Changing a minibinder against a VapC family toxin, one residue at a time

The target is a type II toxin-antitoxin system VapC family toxin from an Actinomycetes bacterium, possibly one domain of the full protein: MVRQTLPAAREAGSATPRPAFLGLHQRGSRLTLYLDASALVKAFLSEPGSDTVLGLLEEAEPRCTSRLSFVECHASFARGQRDERVTSKEVATLIRDFARRWSDLIVVELDGRVGERAGELAHRYWLRASDAIHLASALQLAGDTPPSLRFACWDRRLWEVAGVVGFTRVPEALA

The starting binder is a 78-residue minibinder with two helices: NDEEEEEINFALNQVKQEISYAENELKQLESMLKDAEDDGDEDEKIVLKALIEHAKEELKILKFVKAILEEEKEEVEE

In silico complex, binder last:
């Protein structure tokens, strides 16, 4: 996110996948999975697409998202409570379950490169800042080979732009 | 009970770390804004101010999650 400023945690390499993950060839049809918050939240709240996301999380390696997803998913849990779709006890359970799942994800930091690219994407494709950050984060992982990465999201605008920039999309078609 | 308290503490530690990350990034954004002000770069100032506002709003969400977990911890300890 932040242009030219190096987030201390990100520059220390804490979000960089270990070489073993990056050195694995995609043999056996396993591809890197990137989830935006709309996809990731489906692992915790029962919605259309949840079965797809749960299946992807079981088979994919590595499983990746943005640092931004942490707060976005919690915002979704809070909205579910405000809308009385989940109780206070259920929200506390969701928060604890999310903490365990989050520890298994590879997190792309919001560093200067991601931020600069997100700004360019937001201007070019008229994306919300969060959507642009997700696309920029996935591009940082994919480098020059976007088709080698599966981009999971259920927001139509973000899903469409993910295809334009070359990602393999999940789902393959939105209903 | 003890198992529930351990899960709450795990989540609390995680959200505290996320708050620390967000606070550090906010400090970096504020430093970049000061540099942009010194350089007179009006376009960069506008972008940085928007990013700072967004980061502050997200920090509020994280602190709300922390408060929920702290309340749950007190209830388990009773």
């Amino acid at each position: 996110m932040v242009r030219q400023t190096l987030p201390a945690a990100r520059e220390a390499g804490s979000a960089t996948p270990r070489p073993a993950f990056l050195g694995l060839h995609q043999r056996g049809s396993r591809l890197t999975l990137y989830l935006d918050a709309s996809a990731l939240v489906k692992a915790f709240l029962s919605e259309p697409g949840s079965d797809t996301v749960l299946g992807l999380l079981e088979e994919a390696e590595p499983r990746c998202t943005s640092r931004l997803s942490f707060v976005e998913c919690h915002a979704s849990f809070a909205r579910g409570q405000r809308d009385e779709r989940v109780t206070s006890k259920e929200v506390a359970t969701l928060i604890r379950d999310f903490a365990r799942r989050w520890s298994d994800l590879i997190v792309v930091e919001l560093d200067g490169r991601v931020g600069e690219r997100a700004g360019e994407l937001a201007h070019r494709y008229w994306l919300r800042a969060s959507d642009a950050i997700h696309l920029a984060s996935a591009l940082q992982l994919a480098g020059d080979t976007p088709p080698s990465l599966r981009f999971a999201c259920w927001d139509r605008r973000l899903w469409e732009v993910a295809g334009v920039v070359g990602f393999t999309r999940v789902p393959e078609a939105l209903a | 009970n003890d198992e529930e308290e351990e899960e709450i503490n795990f989540a609390l530690n995680q959200v505290k770390q996320e708050i620390s990350y967000a606070e550090n990034e906010l400090k970096q954004l504020e430093s970049m804004l000061k540099d942009a002000e010194d350089d007179g770069d009006e376009d960069e100032k506008i972008v940085l101010k928007a990013l700072i506002e967004h980061a502050k709003e997200e920090l509020k969400i994280l602190k709300f999650v922390k408060a929920i977990l702290e309340e749950e911890k007190e209830e388990v300890e009773e």

The site is a mostly helical part of the target between R67 and S103, together with loop residues E109 and L110. It mixes nonpolar side chains, such as F70, V71, F77 and I95, with charged ones, such as R67, R96 and R100. At the outset, the model cannot place the binder on the target reliably. Every structure and effect described here is predicted, and none comes from a binding measurement.

Each candidate is made from the best design so far and compared with it. Changes are always to the binder.

1. L62I replaces a leucine in binder helix 2 with its isomer, which branches closer to the backbone. With the binder unplaced, L62 has no known partner. As a quick check, is the prediction a gain, a loss or a wash? A wash. The position of the binder stays uncertain, and reshaping this nonpolar side chain appears too small a step to settle it. L62 stays.

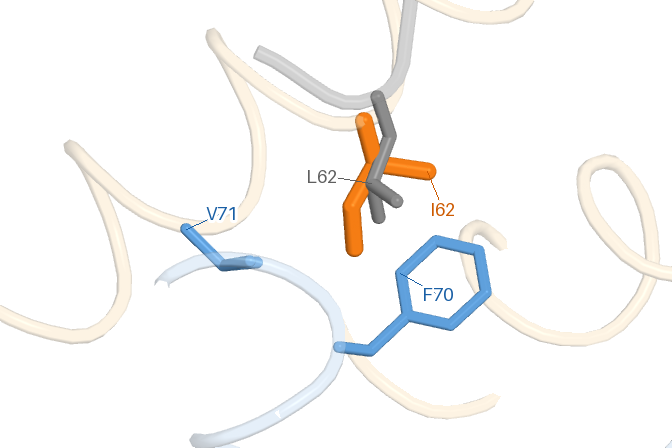
The L62I change near target F70 and V71, with the old side chain in gray, the new one in orange and target residues in blue. Only one of the repeated predictions is pictured each time, with dashes for its possible hydrogen bonds; the text goes by what most predictions agree on, which may be fewer bonds.

2. L62W puts the largest aromatic side chain at the same position, again with no established contact to replace. In which direction, if any, does predicted binding move? Downward. There is still no dependable pose, so contacts cannot explain the decline. Since isoleucine is tolerated, one possibility is that the position has room for a medium-sized side chain but not for tryptophan. The change is dropped.

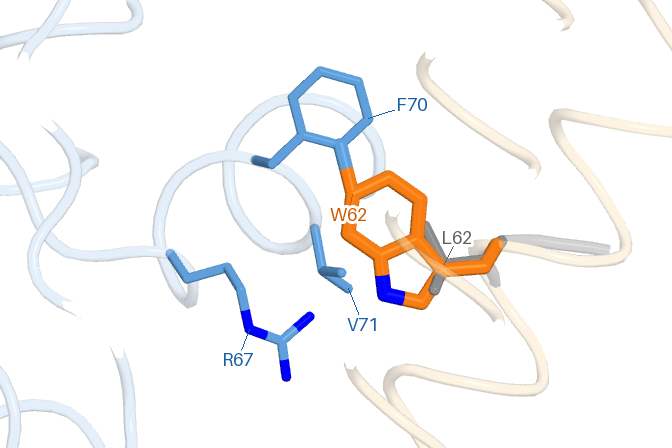
The L62W change near target R67, F70 and V71.

3. E7I trades a negative charge early in binder helix 1 for a branched hydrocarbon. No partner can yet be assigned to E7. Would this candidate be expected to lose its grip on the target? No, its predicted grip stays about the same. The binder remains unplaced, which suggests that extra nonpolar surface here is not enough to anchor it. E7 is retained.

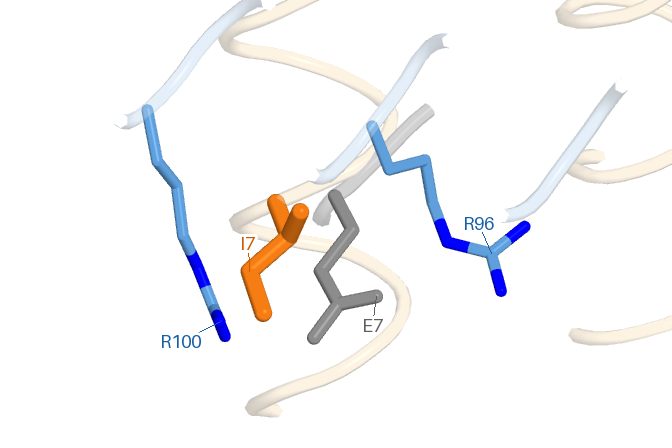
The E7I change near target R96 and R100.

4. Q14W exchanges a polar, flexible glutamine in helix 1, whose contacts are unknown at this stage, for a broad double ring. Briefly, what does that do to predicted binding? It impairs it. Neither version has a trustworthy pose, so the cause is uncertain, though tryptophan is both bulkier than glutamine and less versatile in hydrogen bonding. Q14 stays.

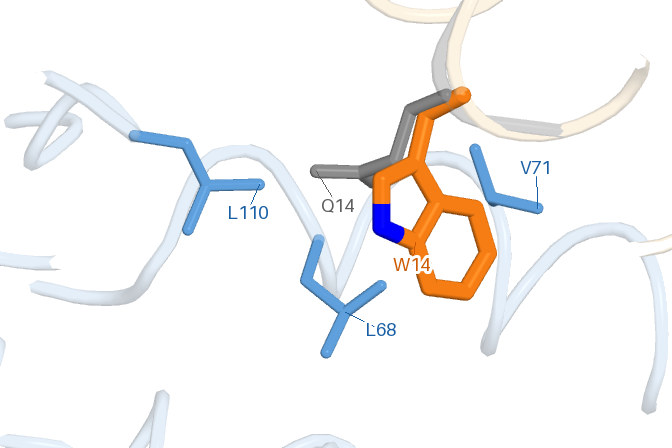
The Q14W change with target L68, V71 and L110, the old binder laid onto the new pose.

5. Q28K adds a positive charge farther along helix 1, where the glutamine has no identifiable partner. Does the model see a gain, a loss or a wash? A wash. Lysine can form salt bridges, but the binder still has no settled position in which to judge one. The starting sequence remains the best design so far.

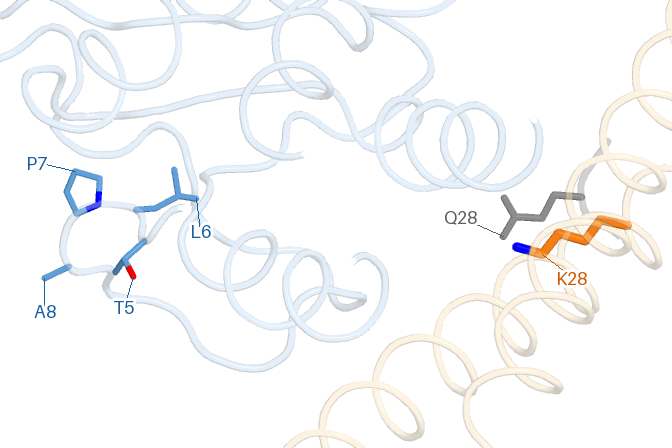
The Q28K change near target T5, L6, P7 and A8.

6. Q28F gives the same unassigned glutamine position an aromatic ring. Which way, if either, does computed binding shift? There is no clear shift. A ring generally helps when it has a matching surface to lie against, and no reliable pairing of that kind emerges. The change is set aside.

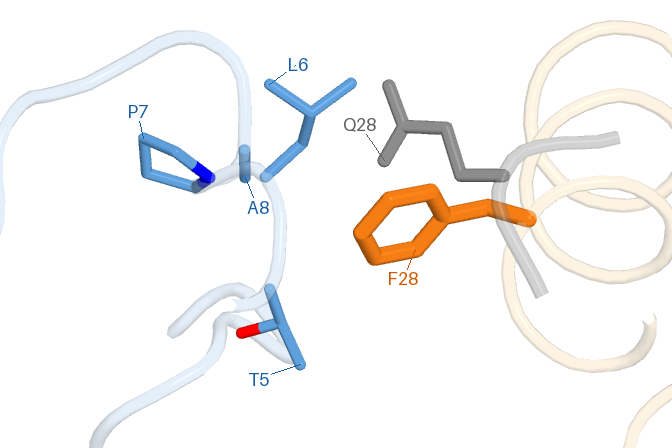
The Q28F change near target T5, L6, P7 and A8.

7. Y21F keeps an aromatic ring in helix 1 and removes its hydroxyl group. What Y21 touches cannot yet be said. Would the modelled grip loosen? No, it stays much as it is. With both versions unplaced, the comparison says little about whether the hydroxyl would be useful in a docked binder. Y21 is kept.

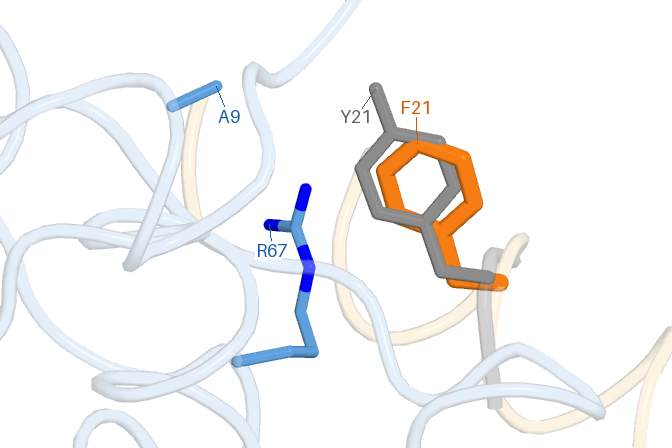
The Y21F change near target A9 and R67.

8. Q28N shortens the glutamine, still without a known partner, by one carbon while keeping its amide. In short, what is the predicted effect on binding? Essentially none. The pose remains unresolved, so the reach of this amide does not seem to be the obstacle. The change is not adopted.

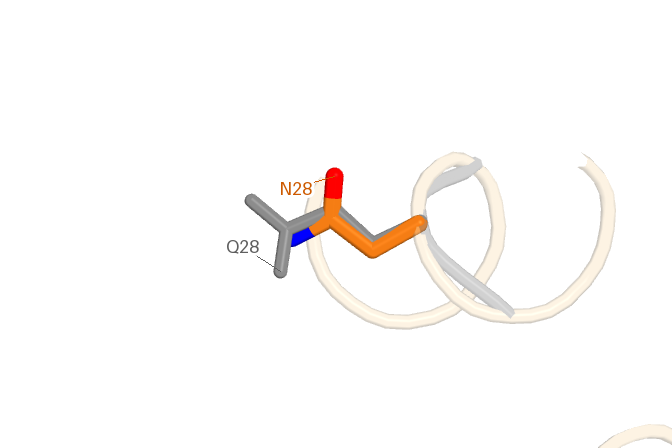
The Q28N change, with the old binder laid onto the new pose and no target residue close enough to draw.

9. Q28V replaces that same glutamine with a small, branched, nonpolar side chain. Is this a predicted gain, loss or wash? A wash, and the binder is still not placed. Lysine, phenylalanine, asparagine and valine all give similar results, which suggests that position 28 has little influence in the starting design. Q28 stays.

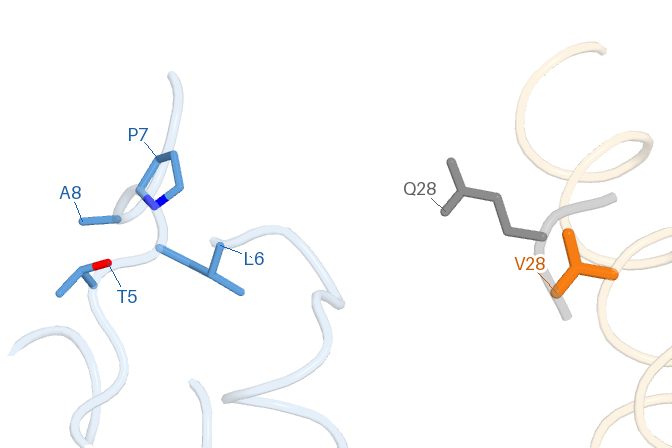
The Q28V change near target T5, L6, P7 and A8.

10. E25L removes a negative charge from helix 1 in favor of leucine, a good helix former. E25 has no defined contact at this point. Does predicted binding go up, go down or stay level? It stays about level. No credible pose appears, so there are no contacts to interpret. The starting design stands.

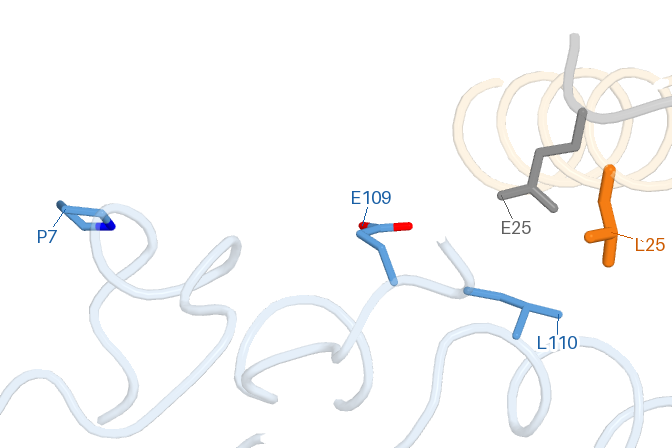
The E25L change near target P7, E109 and L110.

11. E18N swaps a glutamate in helix 1, likewise without a defined contact, for a shorter, neutral amide. Would the binder be expected to lose grip? No, its predicted grip tightens. The binder now takes a definite position, with N18 forming a hydrogen bond to target R67 and resting against target F70. A compact amide plausibly suits this spot because it can bond to the arginine without putting a charge beside the nonpolar ring. E18N is carried forward in the new best design so far.

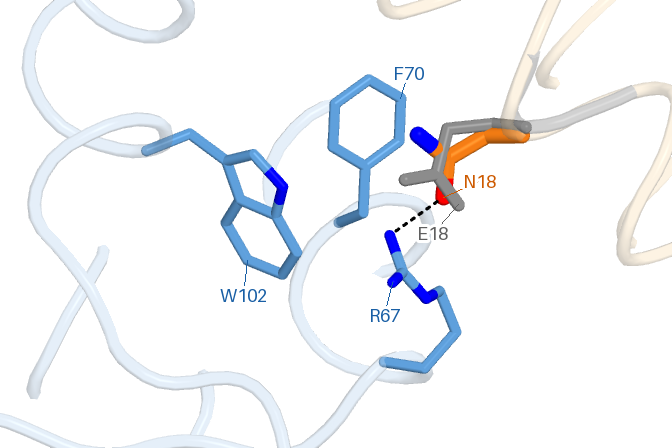
The E18N change near target R67, F70 and W102.

12. V47Q makes a nonpolar residue in helix 2 longer and polar. V47 has no consistent contact with the target. Briefly, how does modelled binding respond? It hardly responds. Q47 finds no lasting partner either, so the position probably lies outside the interface. V47 remains.

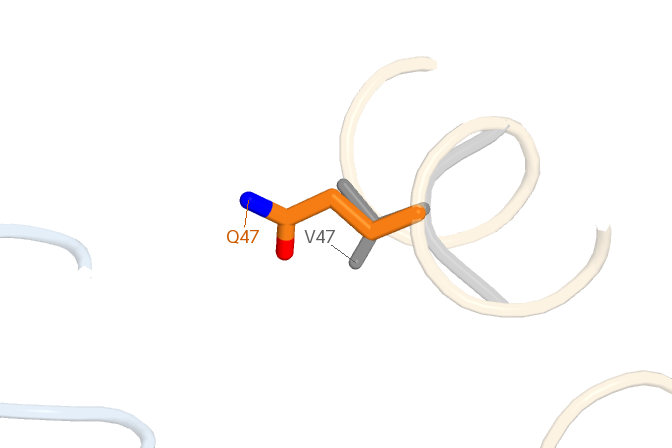
The V47Q change, with the old binder laid onto the new pose and no target residue close enough to draw.

13. E58F puts an aromatic ring in place of a helix 2 glutamate that leans against target V71. Is the prediction a gain, a loss or a wash? A wash. F58 keeps the contact with V71 and also reaches target L68, yet the design fares no better. The carbon portion of glutamate may already supply the useful packing here. E58 stays.

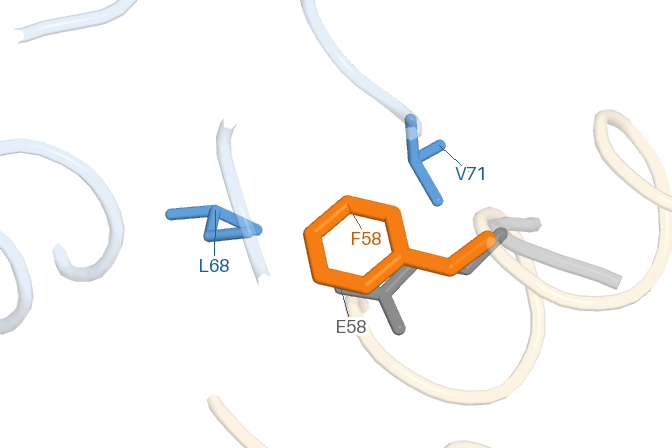
The E58F change near target L68 and V71.

14. V65P introduces proline within helix 2, where the valine lies against target H74 and I95. In which direction, if any, does predicted binding move? Upward, and by a large margin. P65 touches the same target residues, but its binder neighbor F64 now meets target F77, Q81 and V91. Proline lacks a backbone amide hydrogen and often bends or disrupts a helix. Here it may reshape the helix enough to bring the F64 ring onto a largely nonpolar patch. The best design so far becomes E18N+V65P.

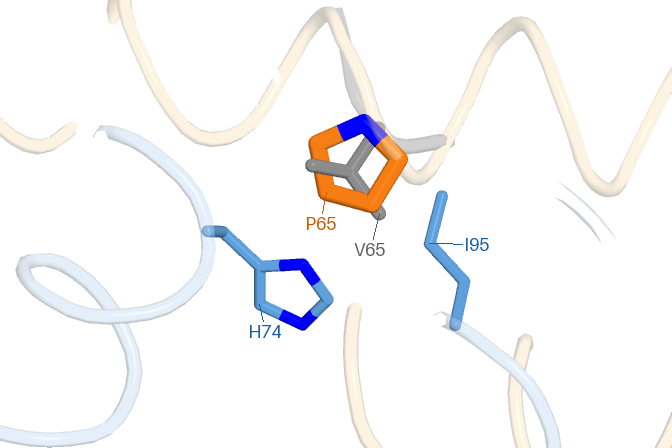
The V65P change near target H74 and I95.

15. E25K reverses the charge of a helix 1 glutamate that now just grazes target L110. Would this candidate be expected to lose its grip? Yes, its predicted grip loosens sharply, and the model can no longer place the binder reliably. So light a contact does not explain so large a loss. Repulsion between the lysine and target R67 is one possibility, and would fit the lack of harm from neutral leucine, although E25L was tried before the binder had a pose to lose. E25 is kept.

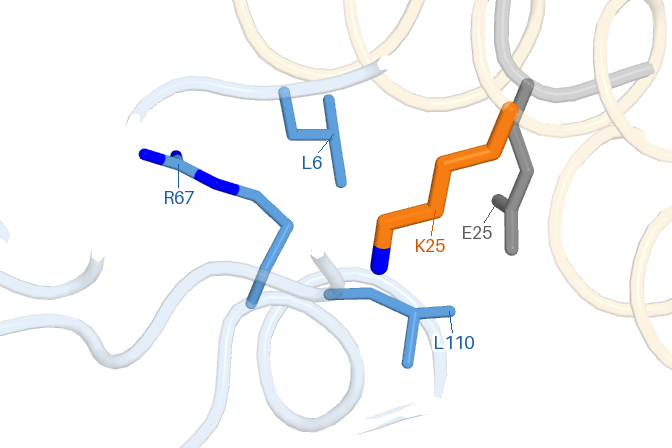
The E25K change with target L6, R67 and L110, the variant laid onto the earlier design's pose.

16. A22F replaces a methyl side chain in helix 1 with a large aromatic one. A22 makes no persistent contact with the target. In short, what happens to predicted binding? It improves. F22 nestles against target R67, V71 and L110. The ring likely fills space that alanine cannot reach, and its flat face suits both nonpolar side chains and the long arm of an arginine. The best design so far is now E18N+A22F+V65P.

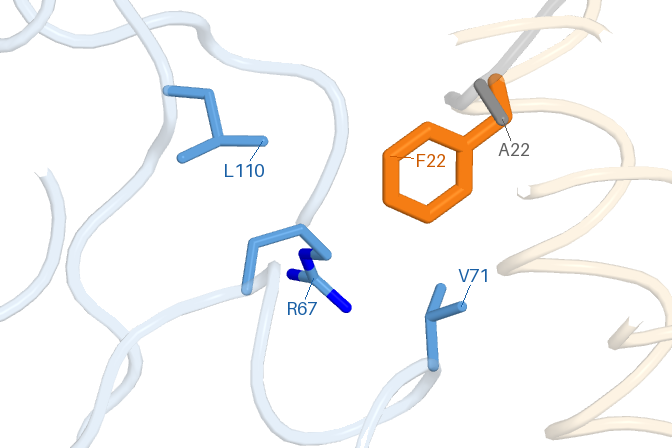
The A22F change near target R67, V71 and L110.

17. E58F returns, this time with F22 and P65 present. The glutamate still rests on target V71. Is it a predicted gain, loss or wash in this setting? A wash. The ring again touches target L68 as well as V71 without a clear benefit. Seeing this in both backgrounds suggests that wider contact at this position adds little, and E58 stays.

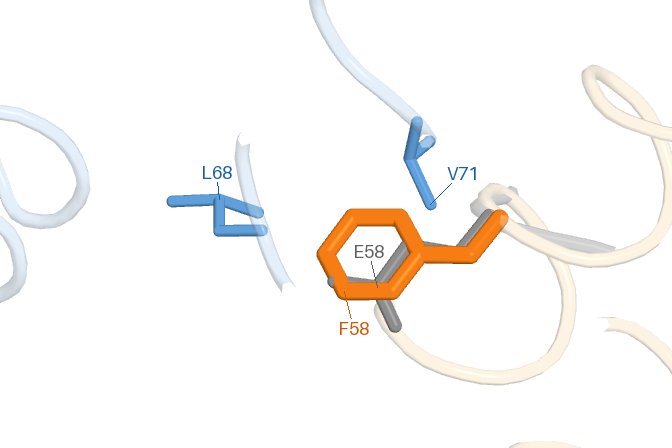
The E58F change near target L68 and V71, in the binder carrying E18N+A22F+V65P.

The best design overall is E18N+A22F+V65P, which is predicted to bind far better than the start and has a confidently modelled interface: NDEEEEEINFALNQVKQNISYFENELKQLESMLKDAEDDGDEDEKIVLKALIEHAKEELKILKFPKAILEEEKEEVEE

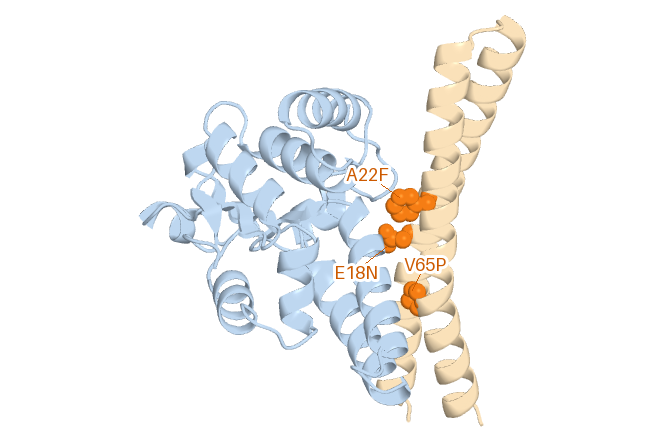
The whole final complex, with the target in pale blue, the binder in pale orange and the side chains that differ from the start as orange spheres.

What, then, does this target want from a binder? On helix 1, the predictions favor a short, neutral amide at position 18 for target R67 and F70, and an aromatic ring at 22 for target R67, V71 and L110. On helix 2, they favor proline at 65, against target H74 and I95, with the F64 ring lying on target F77, A78, Q81 and V91.

Unchanged residues complete the modelled interface, though most have not been varied in a docked design. Nonpolar binder side chains supply much of the packing: F10 on target A99 and S103, V15 on F70, I61 on V71, H74 and A75, L62 on F70 and V71, I68 on A92 and I95, and L69 on I95. Among the binder's polar residues, E7 and E72 form salt bridges with target R96. Q14 lies against target F70, A99 and W102 and hydrogen bonds to the A99 backbone. Y21 rests on target R67 and hydrogen bonds to E109 and the L110 backbone. The early ties for E7I and Y21F, obtained without a pose, do not show that those polar groups are dispensable.

The predictions argue most strongly against lysine at binder position 25, and also against tryptophan at 14 or 62, both tried only in the unplaced binder. They show no reward for the changes tried at 28 and 47, or for a ring at 58.